Substitutions in a minibinder against the methyltransferase RsmD

The target is 16S rRNA (guanine(966)-N(2))-methyltransferase RsmD from Gemmatimonadota.

Target sequence: MRIIAGAWRGRTISAPPNEVVRPTADRAREAWMSMLHHELPDARVVDLFAGSGSLGLEALSRGAESCDFVELSSSALKSLRDNAAKLGAGARATIHRADALEFVQGKGPDTWDLAFADPPYNLGLGAQLATLWLEQPFSRILSVEHHAEEEMPPASDRRSWGTTGVSIYRQPSSSRSGER

Starting minibinder sequence: HNFRAEAEEGLREVDRIEGPEFRPLREMLKYILRYALKLREEGLATERAGQLLQRLLARLRRQYRESEDRAQGERIERVFDFIERYLEEVFAQ

Co-folded model of the target and the binder:
């Protein structure tokens, strides 16, 4: 697996050999990052189901200011730490051993500019996270990968590629949050 | 309780809310009904999930409480009341 673009373009990262969550196909991941390319420079990012860190590390490579990585699996955390060290992420990467849904509790709408989520399929975690975000936003933008046919809360933007879908949630323009 | 039949009744009631300005509301209310039913049928209708959906419903009610059309406002309020009761029943245990 490799970083597609940015400062670490072409660098190889590794995943745990027994990881059941499949990475987004390269084409879908490139398209996903392209949907958000205006948002990535200088962004404060959270990668809520970090795995080996592919999404968060790609975001840092593309100019994000910082990334919080949230992962609960010990083997994934080891791969994540090794990959971040290999790329020299340094203080830009902060790694948390935590459950993603618990981690975002109590966070306000400006805690992060962009939240990524690529949860394991068939557990409803993506819909649950998006529903939580809609009730109490914990970021300016939430982007969730899910199965292309999964019922998700209504999103600001939704795209699919084969069996992979992505839904993006943006805070609505309000009288105090400003205009779009 | 036939939770599926009740959800389908709710979906029909949501569709009776008129006007393009209410399309986002209709879509969100349909999602709430379908998601609650899915959780119940899969054995995942936890107290926490129910509280989350009730809070989302309450936020939507506040966002759409002002309507110039009295008949539409009464229709919308009846739909909110229906869904609130449906959620209470789905997540009651």
């Amino acid at each position: 697996m490799r970083i597609i673009a940015g400062a670490w373009r072409g660098r190889t990262i590794s995943a745990p050999p027994n990881e059941v969550v499949r990475p987004t196909a390269d084409r879908a991941r490139e398209a996903w990052m392209s949907m958000l390319h205006h948002e990535l420079p200088d962004a404060r990012v959270v990668d809520l189901f970090a795995g080996s860190g592919s999404l968060g590390l790609e975001a840092l490579s593309r100019g994000a200011e910082s990334c919080d990585f949230v992962e609960l699996s010990s083997s994934a955390l080891k791969s994540l730490r090794d990959n971040a060290a290999k790329l020299g992420a340094g203080a830009r990467a902060t790694i948390h051993r935590a459950d993603a849904l618990e981690f975002v509790q109590g966070k306000g709408p400006d805690t992060w500019d962009l939240a990524f989520a690529d949860p394991p399929y068939n557990l409803g975690l993506g819909a649950q996270l998006a529903t939580l975000w809609l009730e109490q936003p914990f970021s300016r933008i939430l982007s969730v990968e899910h199965h292309a046919e999964e019922e998700m809360p209504p999103a600001s933007d939704r795209r699919s590629w084969g069996t992979t879908g992505v839904s993006i949630y943006r805070q609505p323009s309000s009288s105090r949050s400003g205009e779009r | 309780h036939n939770f599926r039949a009740e959800a389908e009744e709710g979906l029909r009631e949501v569709d009776r809310i008129e006007g393009p300005e209410f399309r986002p509301l209709r879509e969100m209310l349909k999602y709430i009904l379908r998601y609650a039913l899915k959780l119940r049928e899969e054995g995942l209708a936890t107290e926490r999930a129910g509280q989350l959906l009730q809070r989302l419903l309450a936020r939507l009610r506040r966002q759409y409480r002002e309507s110039e059309d009295r008949a539409q406002g009464e229709r919308i309020e009846r739909v909110f009341d229906f869904i609130e009761r449906y959620l209470e029943e789905v997540f009651a245990q």

All structures here, and every verdict on whether a substitution helps, hurts or leaves binding alone, come from computation rather than measurement.

The first mutant carries P24Y in helix 2 of the binder and ranks about level with the starting design, our initial template. The proline has no consistent contact with the target, and the tyrosine only grazes target L134. The larger side chain apparently finds too little surface here to matter, so the template keeps P24.

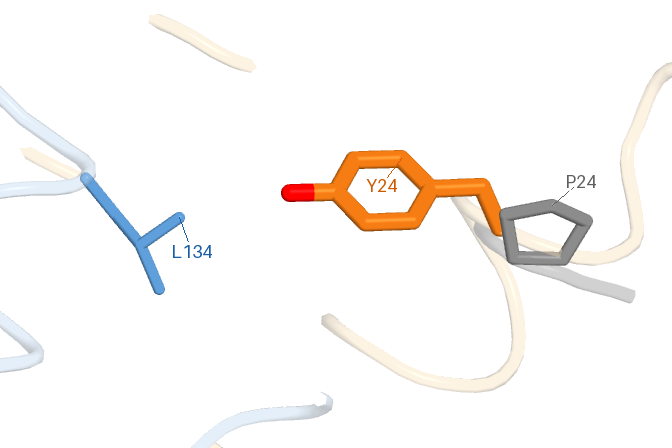
P24Y beside target L134, with the old side chain in gray, the new one in orange and the target residue in blue. In every panel, a dashed line is a polar contact in that particular model; the discussion ignores those that don't recur across predictions.

Y35D, further along helix 2, is expected to reduce affinity sharply. The tyrosine lies in light contact with target G124, A127, Q128 and T131, whereas with aspartate the binder cannot be placed reliably at all. That leaves no new contacts to inspect, but a short, charged side chain is plausibly a poor match for this uncharged patch, where it would shed water without meeting a countercharge. The substitution is dropped.

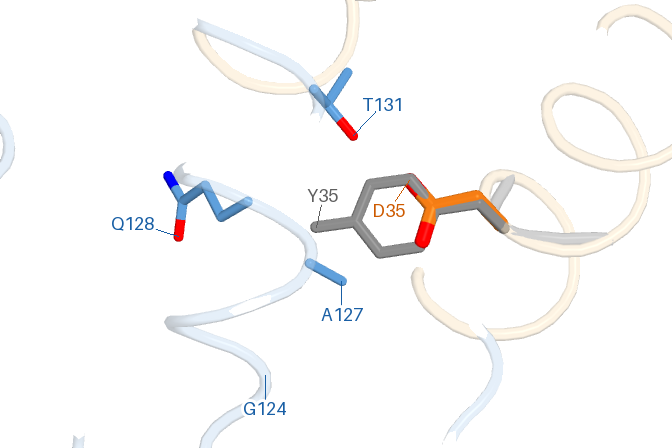
Y35D laid onto the earlier design's pose, with target G124, A127, Q128 and T131.

With Y31F, also in helix 2, the binder comes out far ahead in the prediction. Both rings lie against the target loop of E151, M152, P153 and P154, but phenylalanine gives up the hydrogen bond to target T131. Contacts shift elsewhere too: binder Y35 gains a hydrogen bond to the backbone of target G124, binder R48 forms a salt bridge with target D99, and binder L52 trades target T131 for Q128, while binder R34 loses its salt bridge to target E151. The benefit may therefore come from the whole interface settling differently, rather than from the ring alone. This mutant becomes the template.

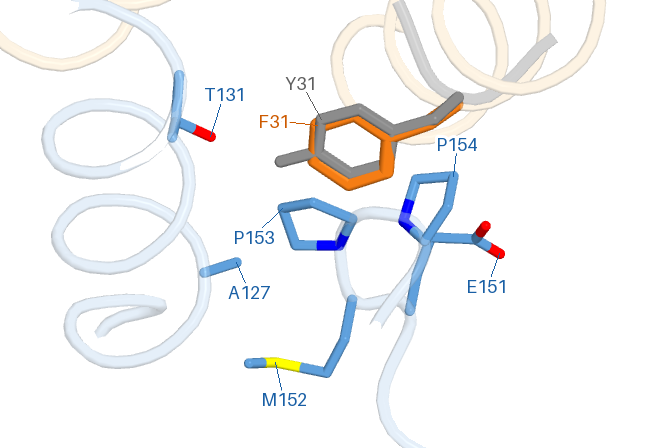
Y31F among target A127, T131, E151, M152, P153 and P154.

Lysine at the same position, F31K, ranks far worse than the new template. The phenylalanine covers the target loop from E151 to P154, and the lysine mutant yields no trustworthy bound arrangement. Proline rings make good partners for a flat aromatic face, which a flexible chain with a charged tip probably cannot replace, even with target E151 nearby. F31 stays.

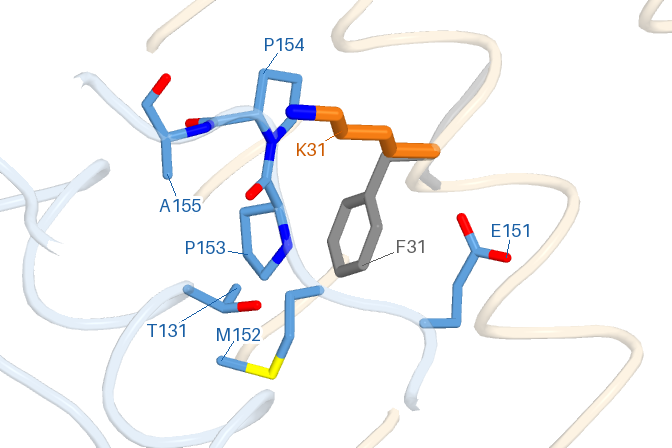
F31K superposed on the earlier design's pose, with target T131, E151, M152, P153, P154 and A155.

In helix 3 of the binder, R48K is computed to be unfavorable. The arginine pairs with target D99 and leans on target L101, while the lysine holds no lasting contact. Binder R55 also loses its hydrogen bond to target Q105. A new hydrogen bond from binder Y35 to the backbone of target Q128, and renewed contact between binder L52 and target T131, do not make up the difference. Positive charge alone seems insufficient without arginine's reach and broad guanidinium group, and the template keeps R48.

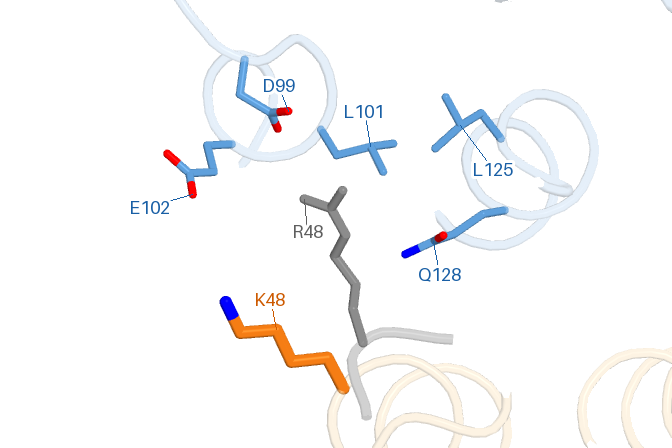
R48K with target D99, L101, E102, L125 and Q128.

The R34L mutant, altered in helix 2, is expected to be a much weaker binder. In the template, R34 still rests against target E151, although it no longer forms a salt bridge there. Leucine hardly reaches that glutamate, and the hydrogen bond from binder R55 to target Q105 disappears as well. A long, positive side chain likely suits this acidic neighbor better than a shorter hydrophobic one, so arginine is retained.

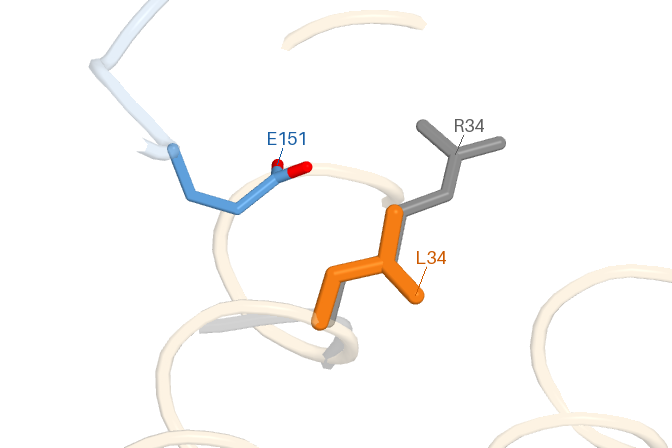
R34L next to target E151.

L52I, in helix 3, is expected to enhance affinity. Leucine contacts Q128 and L132 on a target helix, and isoleucine keeps both while adding target T131. The two side chains are equal in size and similarly hydrophobic, which points to shape: branching closer to the backbone may fit this helical surface more snugly. I52 joins F31 in the template.

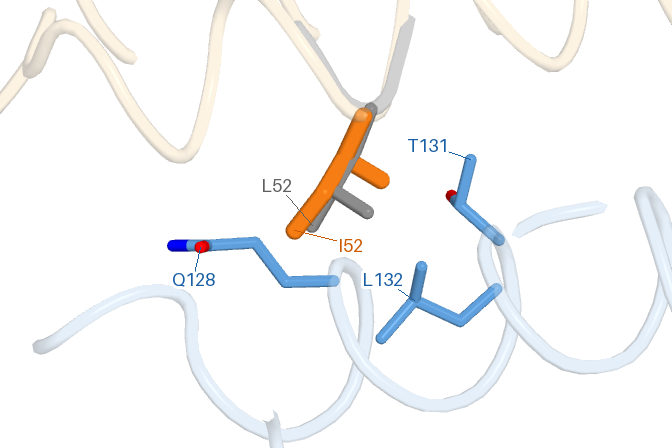
L52I against target Q128, T131 and L132.

A71E, in the binder's helix 4, leaves predicted affinity essentially unchanged. Neither alanine nor glutamate engages the target in any sustained way, as one would expect for a position away from the interface. The substitution is not carried forward.

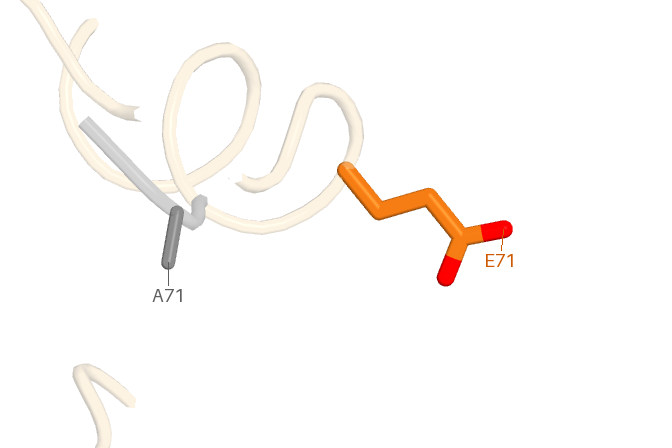
A71E with the old binder laid onto the new pose and no target residue near enough to be drawn.

Back in helix 2, Y35W comes out behind in the prediction. The tyrosine sits against target A127 and Q128 and hydrogen bonds to the backbone of target G124. Tryptophan lacks that bond, but touches the same residues and extends to target E151. Reaching more of the target is evidently not enough, and the bulkier indole may fit this patch less comfortably than a single ring. The template is unchanged.

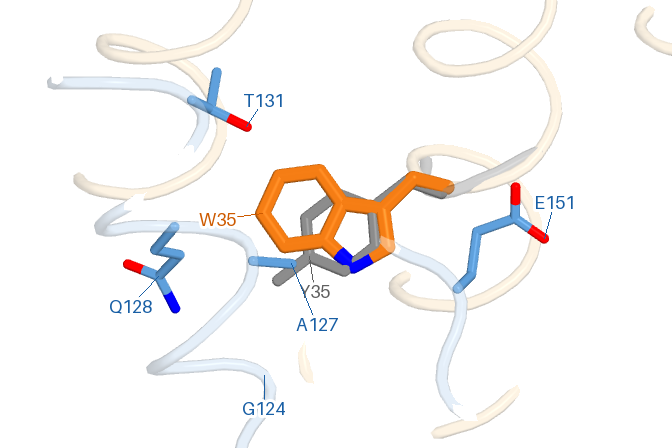
Y35W with target G124, A127, Q128, T131 and E151.

M28W, on the same binder helix, is computed to be strongly unfavorable. Methionine and tryptophan both contact target L134 and P154, so the contacts themselves do not explain the result. One possibility is that the slim, flexible methionine adapts to the space between the target's helix and loop in a way that a rigid indole cannot. M28 remains.

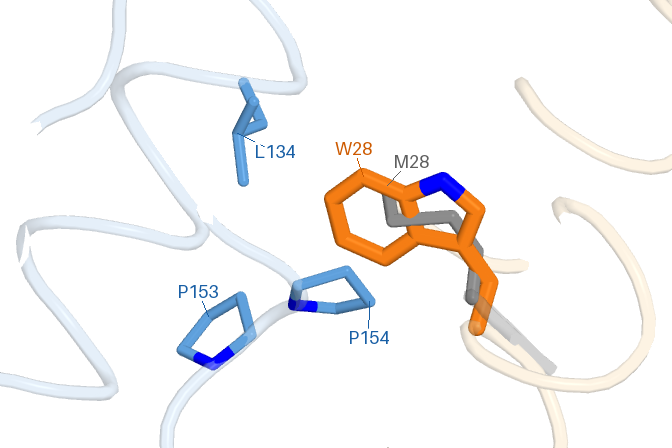
M28W near target L134, P153 and P154.

The helix 3 substitution R55K ranks worse than the template. Arginine lies along target E135, forms a salt bridge with it and also hydrogen bonds to target Q105. Lysine preserves the contact with E135 but neither polar interaction. A guanidinium group can donate hydrogen bonds in several directions across a wide span, which probably lets it serve both partners at once. The arginine is kept.

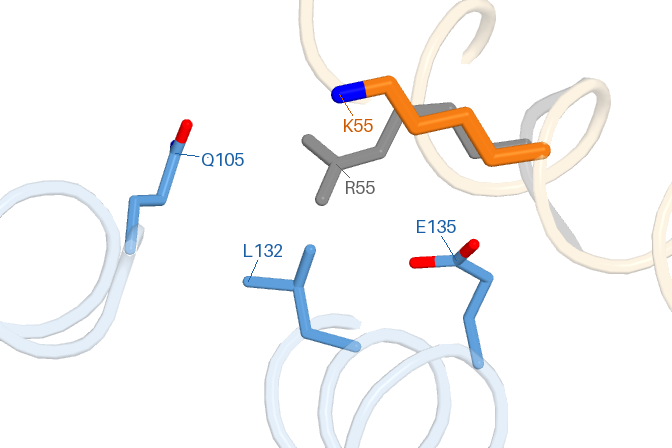
R55K with target Q105, L132 and E135.

F31V, in helix 2, is expected to reduce affinity greatly. Where phenylalanine spreads over target E151, M152, P153 and P154, valine leaves the binder without a dependable placement on the target. Valine is hydrophobic but short, so together with the lysine mutant this suggests that the loop needs the reach and flat surface of a ring. The template retains F31.

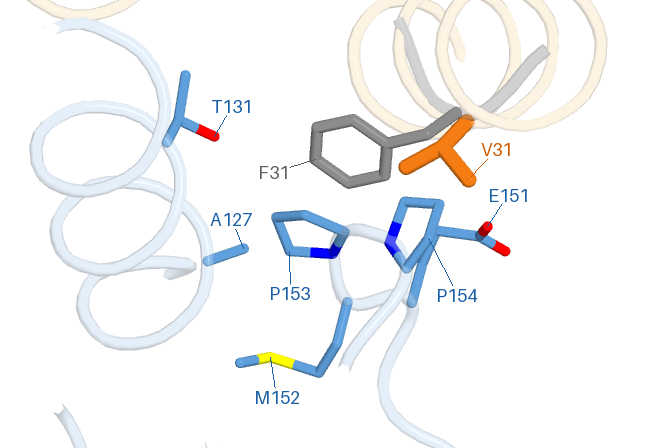
F31V overlaid on the earlier design's pose, with target A127, T131, E151, M152, P153 and P154.

The R55N mutant falls far behind in the prediction. Like lysine at this helix 3 position, asparagine still touches target E135 but has neither the salt bridge to it nor the hydrogen bond to target Q105. In addition, binder I52 loses contact with target Q128. Asparagine gives up both charge and length, which may be why it costs more than lysine. It is not adopted.

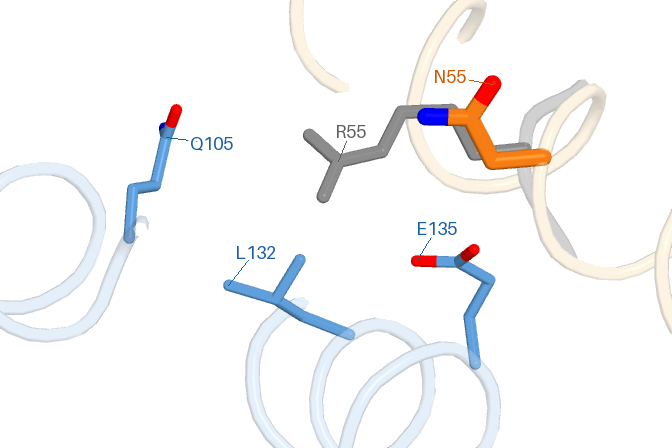
R55N alongside target Q105, L132 and E135.

R48T, two turns earlier in helix 3, ranks far worse. In the current template, R48 forms salt bridges with both D99 and E102 of the target and rests on target L101. Threonine manages only a glancing contact with target Q128. The effects spread, with binder Y35 losing its contact with target Q128 and binder R55 its hydrogen bond to target Q105. This suggests that R48, which stays, helps seat the neighboring parts of the interface.

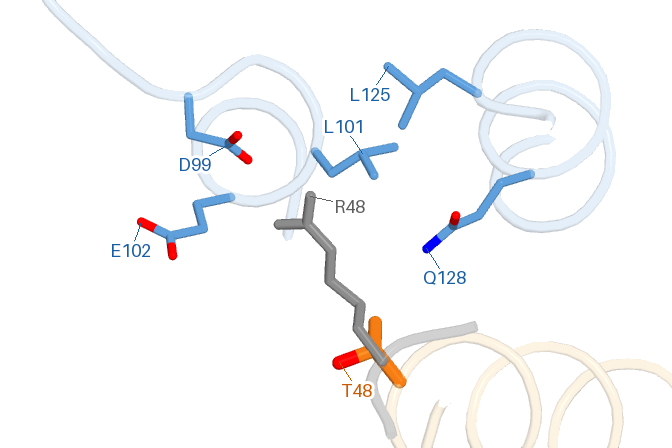
R48T among target D99, L101, E102, L125 and Q128.

With Y35F in helix 2, the design is expected to be a stronger binder. The hydrogen bond to the backbone of target G124 goes with the hydroxyl, but the ring now lies against G124 as well as target A127 and Q128. That bond may have been worth less than the cost of taking the hydroxyl out of water. Alongside the aspartate and tryptophan results, this implies a patch suited to a nonpolar ring of moderate size. F35 enters the template with F31 and I52.

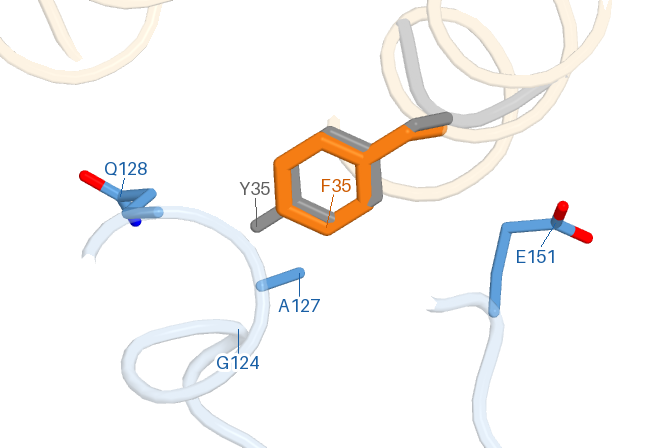
Y35F with target G124, A127, Q128 and E151.

F31Y restores the starting residue at that helix 2 position and ranks about the same as the template. Both rings cover target E151 through P154. Phenylalanine also touches target A127, whereas tyrosine hydrogen bonds to the A127 backbone and to target T131. The tie contrasts with the large gain from Y31F earlier, but the binder now carries I52 and F35. The hydroxyl's cost seems to depend on its surroundings, perhaps being repaid here by the added backbone bond, and we cannot tell which neighbor is responsible. The template keeps F31.

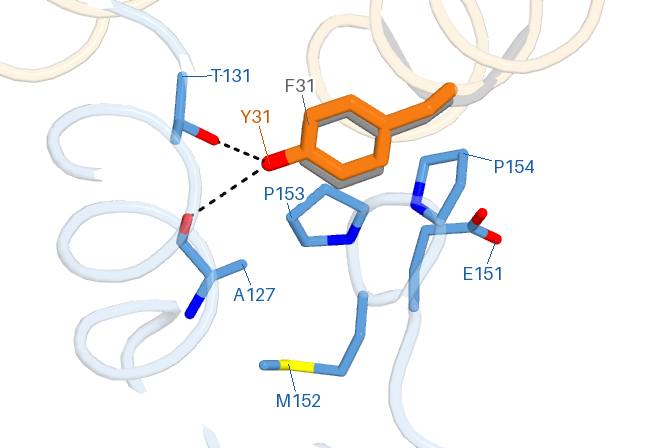
F31Y against target A127, T131, E151, M152, P153 and P154.

R48H, in helix 3, is expected to reduce affinity. Arginine's salt bridges to target D99 and E102 are lost, and histidine only brushes target L101 and Q105. Binder A49 also loses its contact with target Q128. Histidine is shorter and mostly uncharged at neutral pH, so it presumably can neither reach nor complement the acidic pair. R48 is retained.

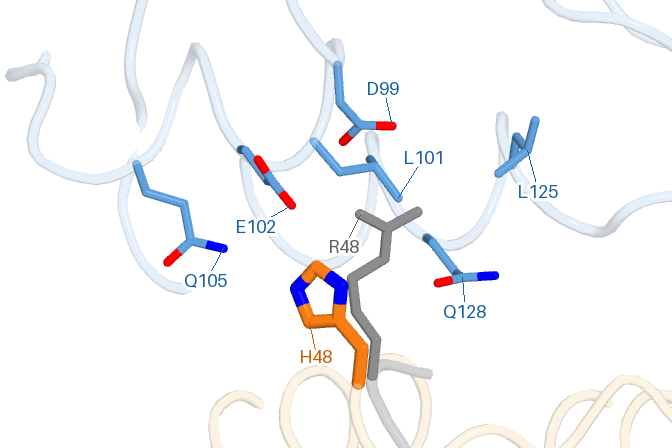
R48H with target D99, L101, E102, Q105, L125 and Q128.

The best design overall combines Y31F, L52I and Y35F. It ranks far better than the starting design, and its interface is predicted with confidence.

Final minibinder sequence: HNFRAEAEEGLREVDRIEGPEFRPLREMLKFILRFALKLREEGLATERAGQILQRLLARLRRQYRESEDRAQGERIERVFDFIERYLEEVFAQ

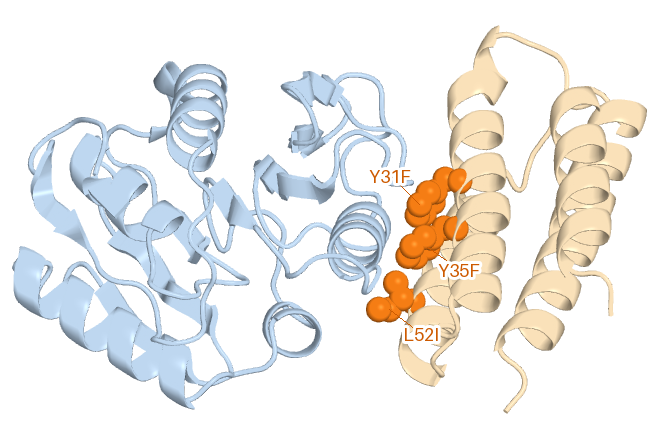
The whole final complex, with the target in pale blue, the binder in pale orange and the substituted side chains F31, F35 and I52 as orange spheres.

The predictions favor a binder that presents a closely fitted, nonpolar center from helices 2 and 3. Binder position 31 needs an aromatic ring over the target's E151 to P154 loop, with phenylalanine far ahead of tyrosine in the starting background and level with it in the final one. At binder position 35, phenylalanine does best against target G124, A127 and Q128, and at 52, isoleucine is preferred to leucine against target Q128, T131 and L132. Methionine suits binder position 28, beside target L134 and P154, far better than tryptophan. Binder E27, L44, A49, L56 and R59 also contact the target in the model, but were never varied.

Around that center, the predictions favor arginine at binder position 48 for target D99 and E102, at 55 for target E135 and Q105, and at 34 for target E151. They argue against shortening these side chains, even to lysine at 48 or 55. They also disfavor replacing the central rings with charged residues, shrinking position 31 to valine, or putting tryptophan at 28 or 35. The substitutions tried at binder positions 24 and 71, at or beyond the edge of the interface, make no appreciable difference to predicted binding.